Engineer: The target is a type I restriction enzyme HsdR N-terminal domain-containing protein from a Bacteroidales bacterium: MQAKQGLEMSQIFDPIRKKYVARTPEEEVRQYIISLLLEKLLIPSSHIAVEQGFKYNDLQYRADIVVYDSHLTPVMLVECKAPSVSLSDSVIEQVVRYNFVLKVAYIMISNGNKTYLCKWNPQEEKYIFADDIPTYEQLNAQ

The starting antibody Fv, numbered sequentially along its heavy (H:) and light (L:) chains, is: VH: QVQLQQSGPELEKPGASVKISCKASGYTSLFTTMNWVKQSHGKSLEWIGLINVDLGTASYNQKFRGKATLTVDKSSSTAYMDLLSLTSEDSAVYFCARVNNFLDGNFYWGSGTPVTVSS VL: DIELTQSPAIMSASPGEKVTMTCSASSSNDDFHWYQQKSGTSPKRWIYDISNLDSGVPGRFSGSGSGNSYSLTISSVEAEDDATYYCQQRLFMTITFGSGTKVEIK

Predicted structure:
């Protein structure tokens, strides 16, 4: 009983990777976002990846959360920060720049207290802030 | 503009329980939480806890664990707070406040529910 | 647990005076805000993210902070500033309010 409770206090379950992971402030934010994607947006767990690596021009990238559409094409990337990290304009720009090479439709940035969503605007060839979170149906129509 | 309708004033005896409701009009977004705040007569604000309106998961101020229980009825857009084992120290105005952490994280407050516990 | 200690609890000021109130936090964090509450009303966010004035807040208000110490200053008080001011700090799934500073304008 106490050993199991101690494990649950130091670890948190990840339903995508199907294992317990270390409980850090950033991981708590990541797991909160995953719960919303599964329960609110009703995205199938098979279409969410966590800490997935990518390769582009011989450079290694890793996204915190990747959402795939029904054709298994990445459609949204989510960057999670610890709650103590301020989401200033410069932090948001750095996240967008880091993920720009993957050219997905949406980039979400969250520290659990604040969340920003950036949508690709093909006419202006840049990401702009969105004021609505897409449904999974809308993500599939990209 | 979010509008919140809280249940009316409560007058209770020590040892009783009370359930306060907070009905939201308007739509719920992905990052919406309902927060509960106690304000004793003319005194400071105390955060009691929050509940995610879609997940039904709650987080509590340690001071209020065992005193308050937060629930939500998603179909009626109504959040509830149960206060247990009332004492005169529970006499206060109880606010609900809707917070949309996607937009600006600001508190959109209800009008408050007075609870009086006569000793 | 986050603790916010506000001081003073009550202050009096005459119109035109400069007033400063402080809030000490047990941890430093940029997710720190000030709320104004007038008698008989719900609180209203006044200053967000330490130093940003919310919409409609007069320019005589300012917020600052470094480390664990935060302050709200009114450079020249007016009668309408008679209110109680609360600091607030947020951490993931946890929110704390300060005890409040009541400003009475004579």
């Amino acid at each position: 009983m106490q050993a199991k409770q101690g494990l649950e206090m130091s670890q948190i379950f990840d339903p995508i990777r199907k294992k317990y992971v270390a409980r850090t402030p950033e991981e708590e934010v990541r797991q909160y976002i995953i719960s919303l994607l599964l329960e609110k947006l009703l995205i199938p767990s098979s279409h969410i990846a966590v800490e997935q690596g990518f390769k582009y021009n011989d450079l290694q990238y890793r996204a915190d959360i990747v959402v795939y559409d029904s054709h298994l094409t990445p459609v949204m990337l989510v960057e999670c920060k610890a709650p103590s990290v301020s989401l200033s304009d410069s932090v948001i720009e750095q996240v967008v720049r880091y993920n720009f090479v993957l050219k997905v439709a949406y980039i979400m940035i969250s520290n659990g207290n604040k969340t920003y969503l950036c949508k690709w605007n093909p006419q202006e060839e840049k990401y702009i802030f969105a004021d609505d979170i897409p449904t999974y149906e809308q993500l599939n129509a990209q | 503009q979010v509008q919140l309708q809280q249940s009316g004033p409560e007058l209770e005896k020590p040892g009783a329980s009370v359930k306060i409701s907070c009905k939201a009009s308007g739509y719920t977004s992905l990052f919406t939480t309902m927060n509960w705040v106690k304000q004793s007569h003319g005194k400071s604000l105390e955060w009691i806890g929050l509940i995610n309106v879609d997940l039904g998961t709650a987080s509590y101020n340690q001071k209020f664990r065992g005193k308050a229980t937060l629930t939500v009825d998603k179909s009626s857009s109504t959040a509830y707070m149960d206060l247990l084992s009332l004492t005169s120290e529970d006499s206060a105005v109880y606010f609900c406040a809707r917070v949309n952490n996607f937009l600006d994280g600001n508190f959109y407050w209800g009008s408050g529910t007075p609870v009086t516990v006569s000793s | 647990d986050i603790e916010l200690t506000q001081s003073p609890a009550i202050m009096s000021a005459s119109p035109g005076e400069k007033v400063t109130m402080t809030c000490s936090a047990s941890s430093s964090n940029d997710d720190f805000h000030w709320y104004q509450q007038k008698s008989g009303t719900s609180p209203k966010r006044w200053i967000y993210d330490i130093s940003n004035l919310d919409s409609g807040v007069p320019g005589r208000f300012s917020g600052s902070g470094s480390g664990n110490s935060y302050s709200l200053t009114i450079s020249s008080v007016e009668a309408e500033d008679d209110a109680t001011y609360y600091c607030q700090q947020r951490l993931f799934m946890t929110i704390t309010f300060g005890s409040g500073t009541k400003v009475e304008i004579k």

Analyst: All structures and binding effects here come from a model's predictions, not from measurement.

Engineer: What happens with H:L30K, L:D30L and L:D49K together?

Analyst: The design ranks worse and cannot be reliably placed on the target. Originally, H:Leu30 in CDR-H1 rests against target Leu36, Lys40, Leu41 and Ile133, L:Asp30 hydrogen-bonds to target Ser86, and L:Asp49 forms a salt bridge with target Lys114. Both new lysines could face like charges, though no mutation is isolated.

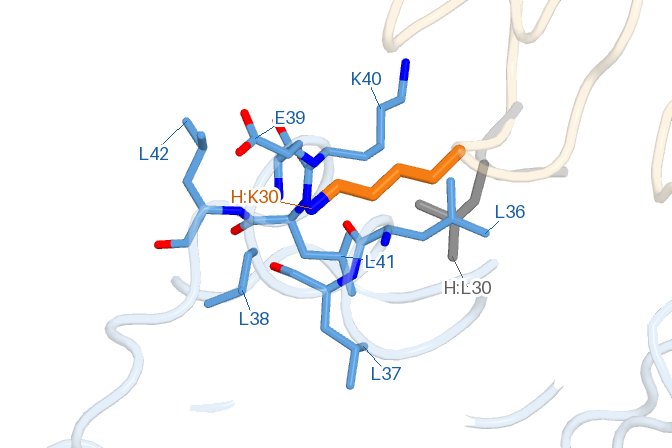
H:L30K overlaid on the earlier pose near target Leu36, Lys40 and Leu41, with the old side chain gray, the new one orange and target residues blue. In every panel, a dashed line is a polar contact in that particular model; the text counts only contacts that most of the models share.

Engineer: And L:D30Y, L:D49S and L:R90G?

Analyst: This is predicted to impair binding, again leaving the pose uncertain. It removes the same two aspartates, plus L:Arg90 in CDR-L3, which grazes target Asn113 and Lys114.

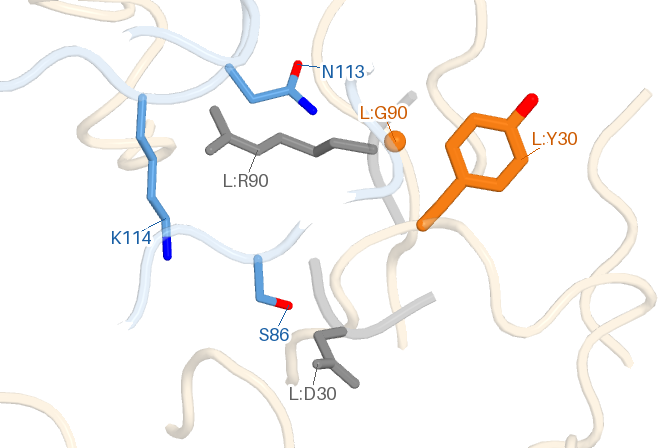
L:D30Y and L:R90G overlaid on the earlier pose by target Ser86, Asn113 and Lys114.

Engineer: What about H:L30A with L:R90Y?

Analyst: The pair is inferior by the score, with no dependable pose. Alanine probably cannot fill H:Leu30's hydrophobic spot, but losing the arginine could matter too.

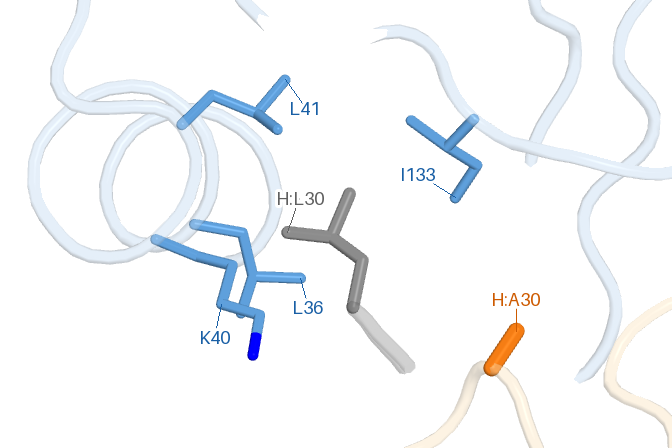
H:L30A overlaid on the earlier pose among target Leu36, Lys40, Leu41 and Ile133.

Engineer: How does L:L91Y fare alone?

Analyst: Predicted affinity rises sharply, and this becomes the baseline. The leucine in CDR-L3 only brushes target Asn113, whereas tyrosine lies against the target loop at Pro83 and Ser84. Aromatic rings pair well with proline, which plausibly explains the gain.

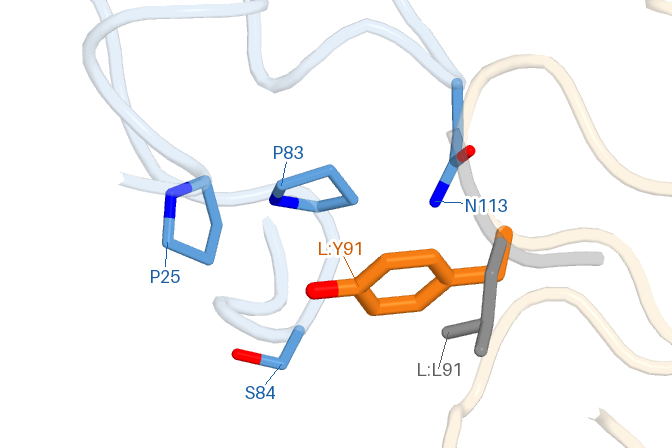
L:L91Y with target Pro25, Pro83, Ser84 and Asn113.

Engineer: Suppose we combine H:L55I, L:T94Y and the reversion L:Y91L?

Analyst: That ranks far worse. Isoleucine in CDR-H2 keeps Ser35 and Glu39 on the target helix but loses Tyr32 and Leu36. L:Leu91 reaches Pro83 without Ser84, and L:94 has no consistent contact either way. New contacts from H:Asp54 and L:Arg90 do not compensate. Undoing the tyrosine probably explains part of the drop.

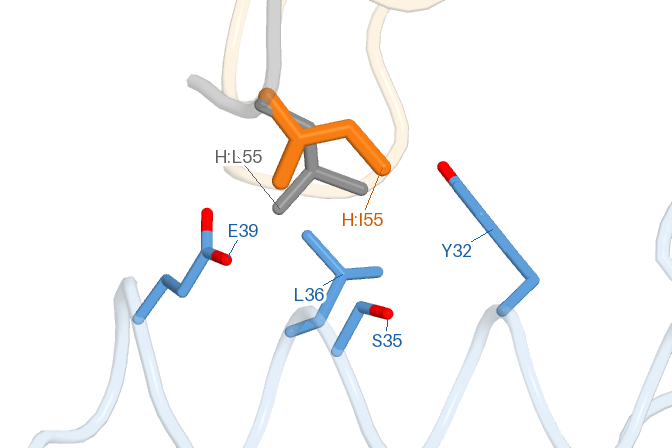
H:L55I beside target Tyr32, Ser35, Leu36 and Glu39.

Engineer: What do H:L103M and H:G105P do in CDR-H3?

Analyst: They are predicted to improve binding, and both join the baseline. H:Leu103 hardly reaches target Asp131, while methionine sits against target Tyr116 and makes a backbone hydrogen bond with Thr115. Proline meets target Lys114, where glycine had no lasting contact, and may stiffen the loop. H:Phe31 loses target Tyr32. The credit cannot be divided between the mutations.

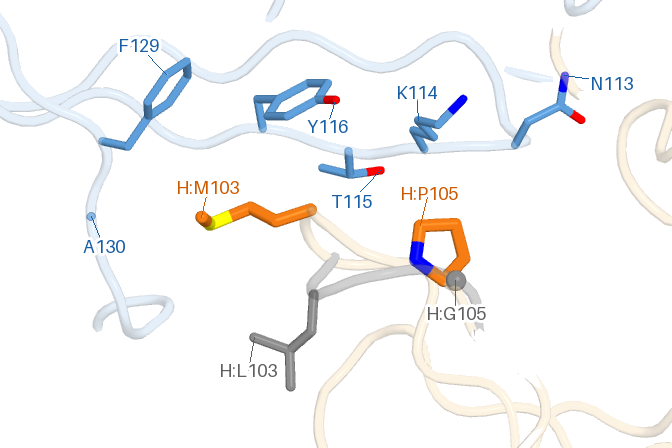
H:L103M and H:G105P near target Lys114, Thr115 and Tyr116, with the old binder overlaid on the new pose.

Engineer: How about H:N52Q, H:N101R and H:F102E?

Analyst: The design is far inferior by the score. H:Gln52 touches target Tyr32 without the asparagine's hydrogen bond. Both H:101 and H:103 lose their backbone bonds to target Thr115. H:Phe102 covers target Thr115, Leu117, Asp131, Asp132 and Ile133, whereas glutamate only skims the target. An acid probably suits that hydrophobic and acidic patch poorly.

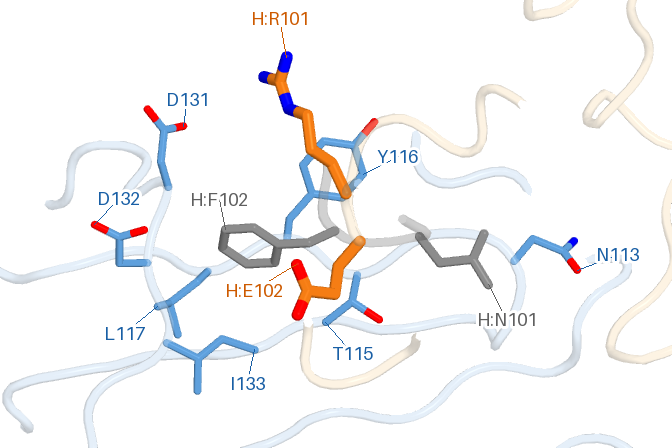
H:F102E and H:N101R with target Asn113, Thr115, Leu117, Asp131, Asp132 and Ile133.

Engineer: And H:F31I with H:P105H?

Analyst: Predicted affinity falls steeply. H:Phe31 nestles among target Ile33, Leu36, Met108, Thr115 and Ile133. Isoleucine misses Ile33 and Met108, suggesting it is too short, and H:Leu30 slips off Leu36. Histidine still meets target Lys114, but losing proline's rigidity may also contribute.

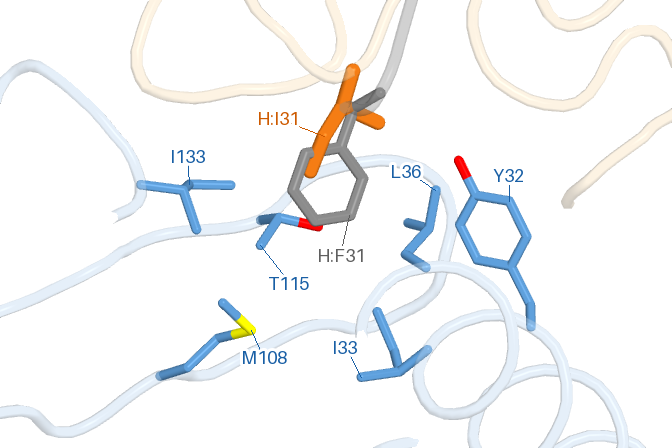
H:F31I among target Ile33, Leu36, Met108, Thr115 and Ile133.

Engineer: What does L:R90L do by itself?

Analyst: It is computed to be strongly unfavorable. Arginine lightly touches target Asn113 and Lys114, and leucine only Asn113. So small a contact change does not explain the result.

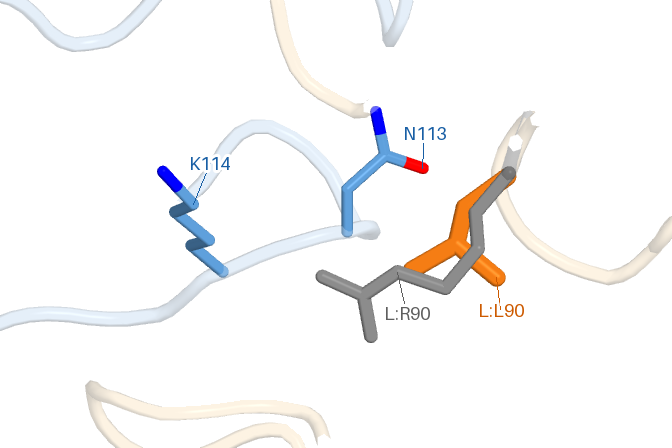
L:R90L beside target Asn113 and Lys114.

Engineer: And L:Y91R?

Analyst: It ranks far worse, and no trustworthy pose emerges. Since leucine also trails tyrosine, I infer that target Pro83 and Ser84 favor a flat ring over an aliphatic or positively charged chain.

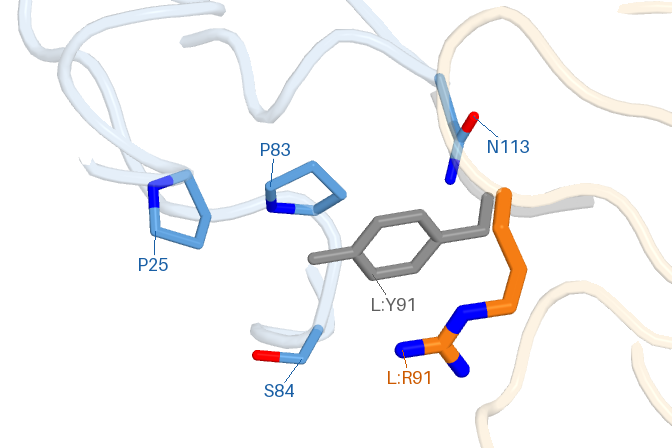
L:Y91R with target Pro25, Pro83, Ser84 and Asn113.

Engineer: What comes of H:L55F plus H:M103G?

Analyst: They are predicted to impair binding. H:Phe55 trades target Tyr32 for Lys40, and H:Asp54 loses its salt bridge to that lysine. H:Leu30 and H:Phe31 also shed target Leu36 and Met108, respectively. Glycine keeps the backbone bond to target Thr115 but gives up Tyr116. Neither replacement tried at H:55 retains Tyr32, so leucine's shape may fit best.

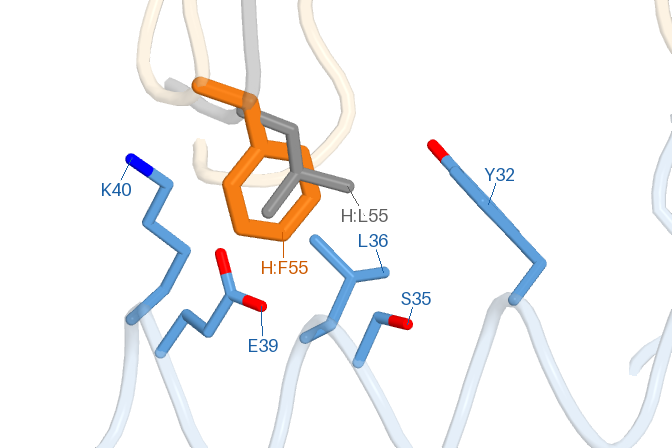
H:L55F against target Tyr32, Ser35, Leu36, Glu39 and Lys40.

Engineer: What about H:F102I and L:D31G?

Analyst: The combination is computed to be unfavorable. H:Ile102 shifts toward target Tyr32 and Leu36, leaving Leu117, Asp131 and Asp132. H:Met103 picks up some of the vacated surface, but H:Phe31 loses target Ile33, Met108 and Thr115. In CDR-L1, glycine forfeits the aspartate's hydrogen bond to target Asn113 and salt bridge with Lys114. Either mutation could be responsible.

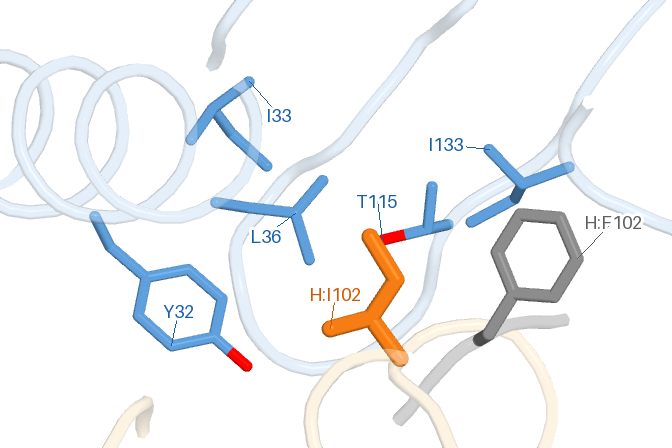
H:F102I near target Tyr32, Leu36, Thr115 and Ile133, with the old binder overlaid on the new pose.

Engineer: How does H:N101L do alone?

Analyst: Predicted affinity is essentially unchanged, so the baseline stays. Leucine gives up the asparagine's contact with target Asn113 but preserves the backbone bond to Thr115. That bond, which is absent in the arginine design, seems to matter more than side-chain polarity.

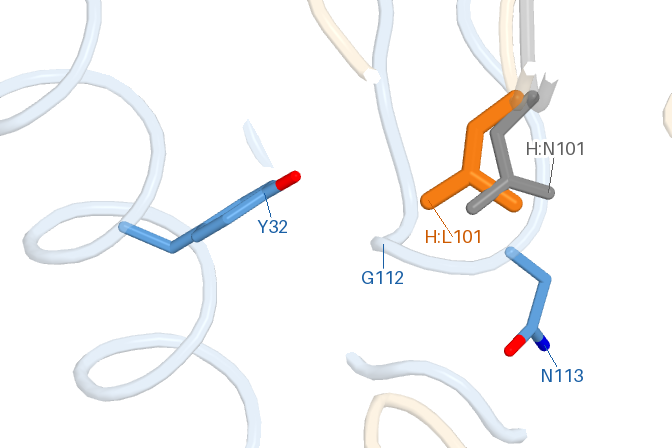
H:N101L with target Tyr32, Gly112 and Asn113.

Engineer: And H:P105K, L:D30N and L:D49A?

Analyst: These rank far worse. H:Lys105 loses proline's contact with target Lys114, L:Asn30 no longer hydrogen-bonds to target Ser86, and L:Ala49 in CDR-L2 cannot form the salt bridge. Removing an acid and adding a base near Lys114 probably works against its positive charge.

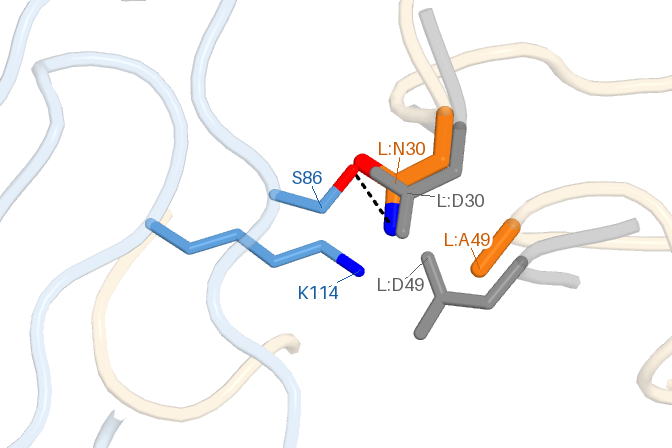
L:D30N and L:D49A by target Ser86 and Lys114.

Engineer: What happens with H:T33Q, H:N52D and H:N101L?

Analyst: The design is far superior by the score and becomes the baseline. H:Gln33 just reaches target Tyr32, which threonine did not reliably do. H:Asp52 keeps the hydrogen bond to that tyrosine, perhaps as a stronger acceptor, and H:Phe31 regains contact with it. H:Leu101 keeps its backbone bond, while H:Met103 loses target Tyr116 and L:Asp31 its hydrogen bond to target Asn113. Because H:N101L alone is neutral, the gain probably involves one or both of the other mutations, possibly together with it.

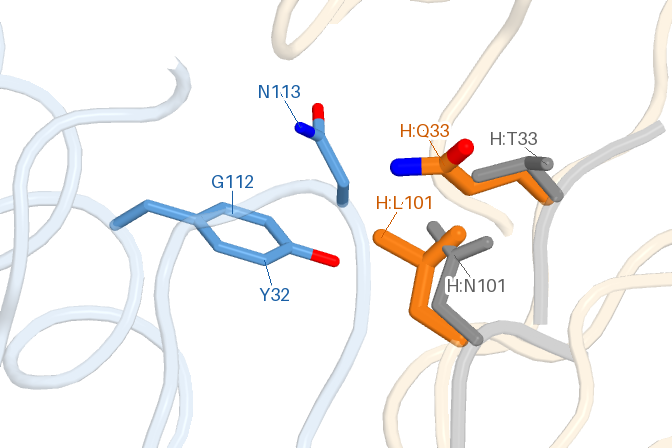
H:N101L and H:T33Q near target Tyr32, Gly112 and Asn113.

Engineer: Which design is best overall?

Analyst: That one, carrying H:T33Q, H:N52D, H:N101L, H:L103M, H:G105P and L:L91Y. It ranks far better than the start, and its interface is confidently predicted: VH: QVQLQQSGPELEKPGASVKISCKASGYTSLFTQMNWVKQSHGKSLEWIGLIDVDLGTASYNQKFRGKATLTVDKSSSTAYMDLLSLTSEDSAVYFCARVNLFMDPNFYWGSGTPVTVSS VL: DIELTQSPAIMSASPGEKVTMTCSASSSNDDFHWYQQKSGTSPKRWIYDISNLDSGVPGRFSGSGSGNSYSLTISSVEAEDDATYYCQQRYFMTITFGSGTKVEIK

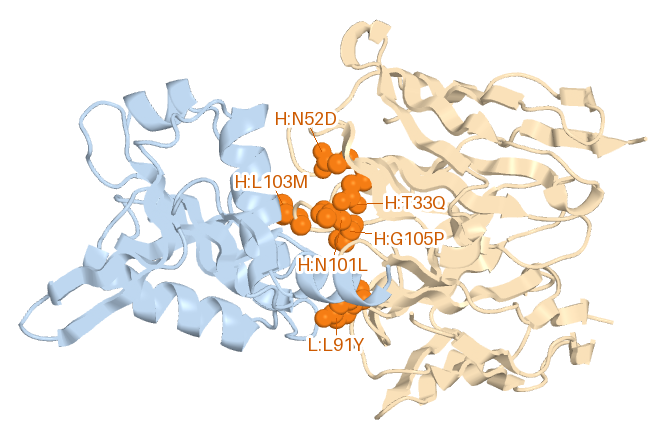
The whole final complex, with the target pale blue, the binder pale orange and side chains that differ from the start as orange spheres.

Engineer: So what does this target want from a binder?

Analyst: The predictions favor hydrophobic cover around target Leu36 and Ile133, with leucines at H:30 and H:55 and phenylalanines at H:31 and H:102. Target Tyr32 suits a hydrogen-bond acceptor at H:52, with L:Phe92 and L:Met93 packed alongside. CDR-H3 does best with backbone bonds from H:101 and H:103 to target Thr115, and with proline at H:105. Aspartates at H:54, L:49 and L:30 complement target Lys40, Lys114 and Ser86.

The clearest single-position evidence supports tyrosine at L:91 and keeping arginine at L:90. Evidence from combined mutations is less certain, but it argues against shrinking or charging the hydrophobic anchors, removing the light-chain aspartates, or placing positive charge near the target's lysines.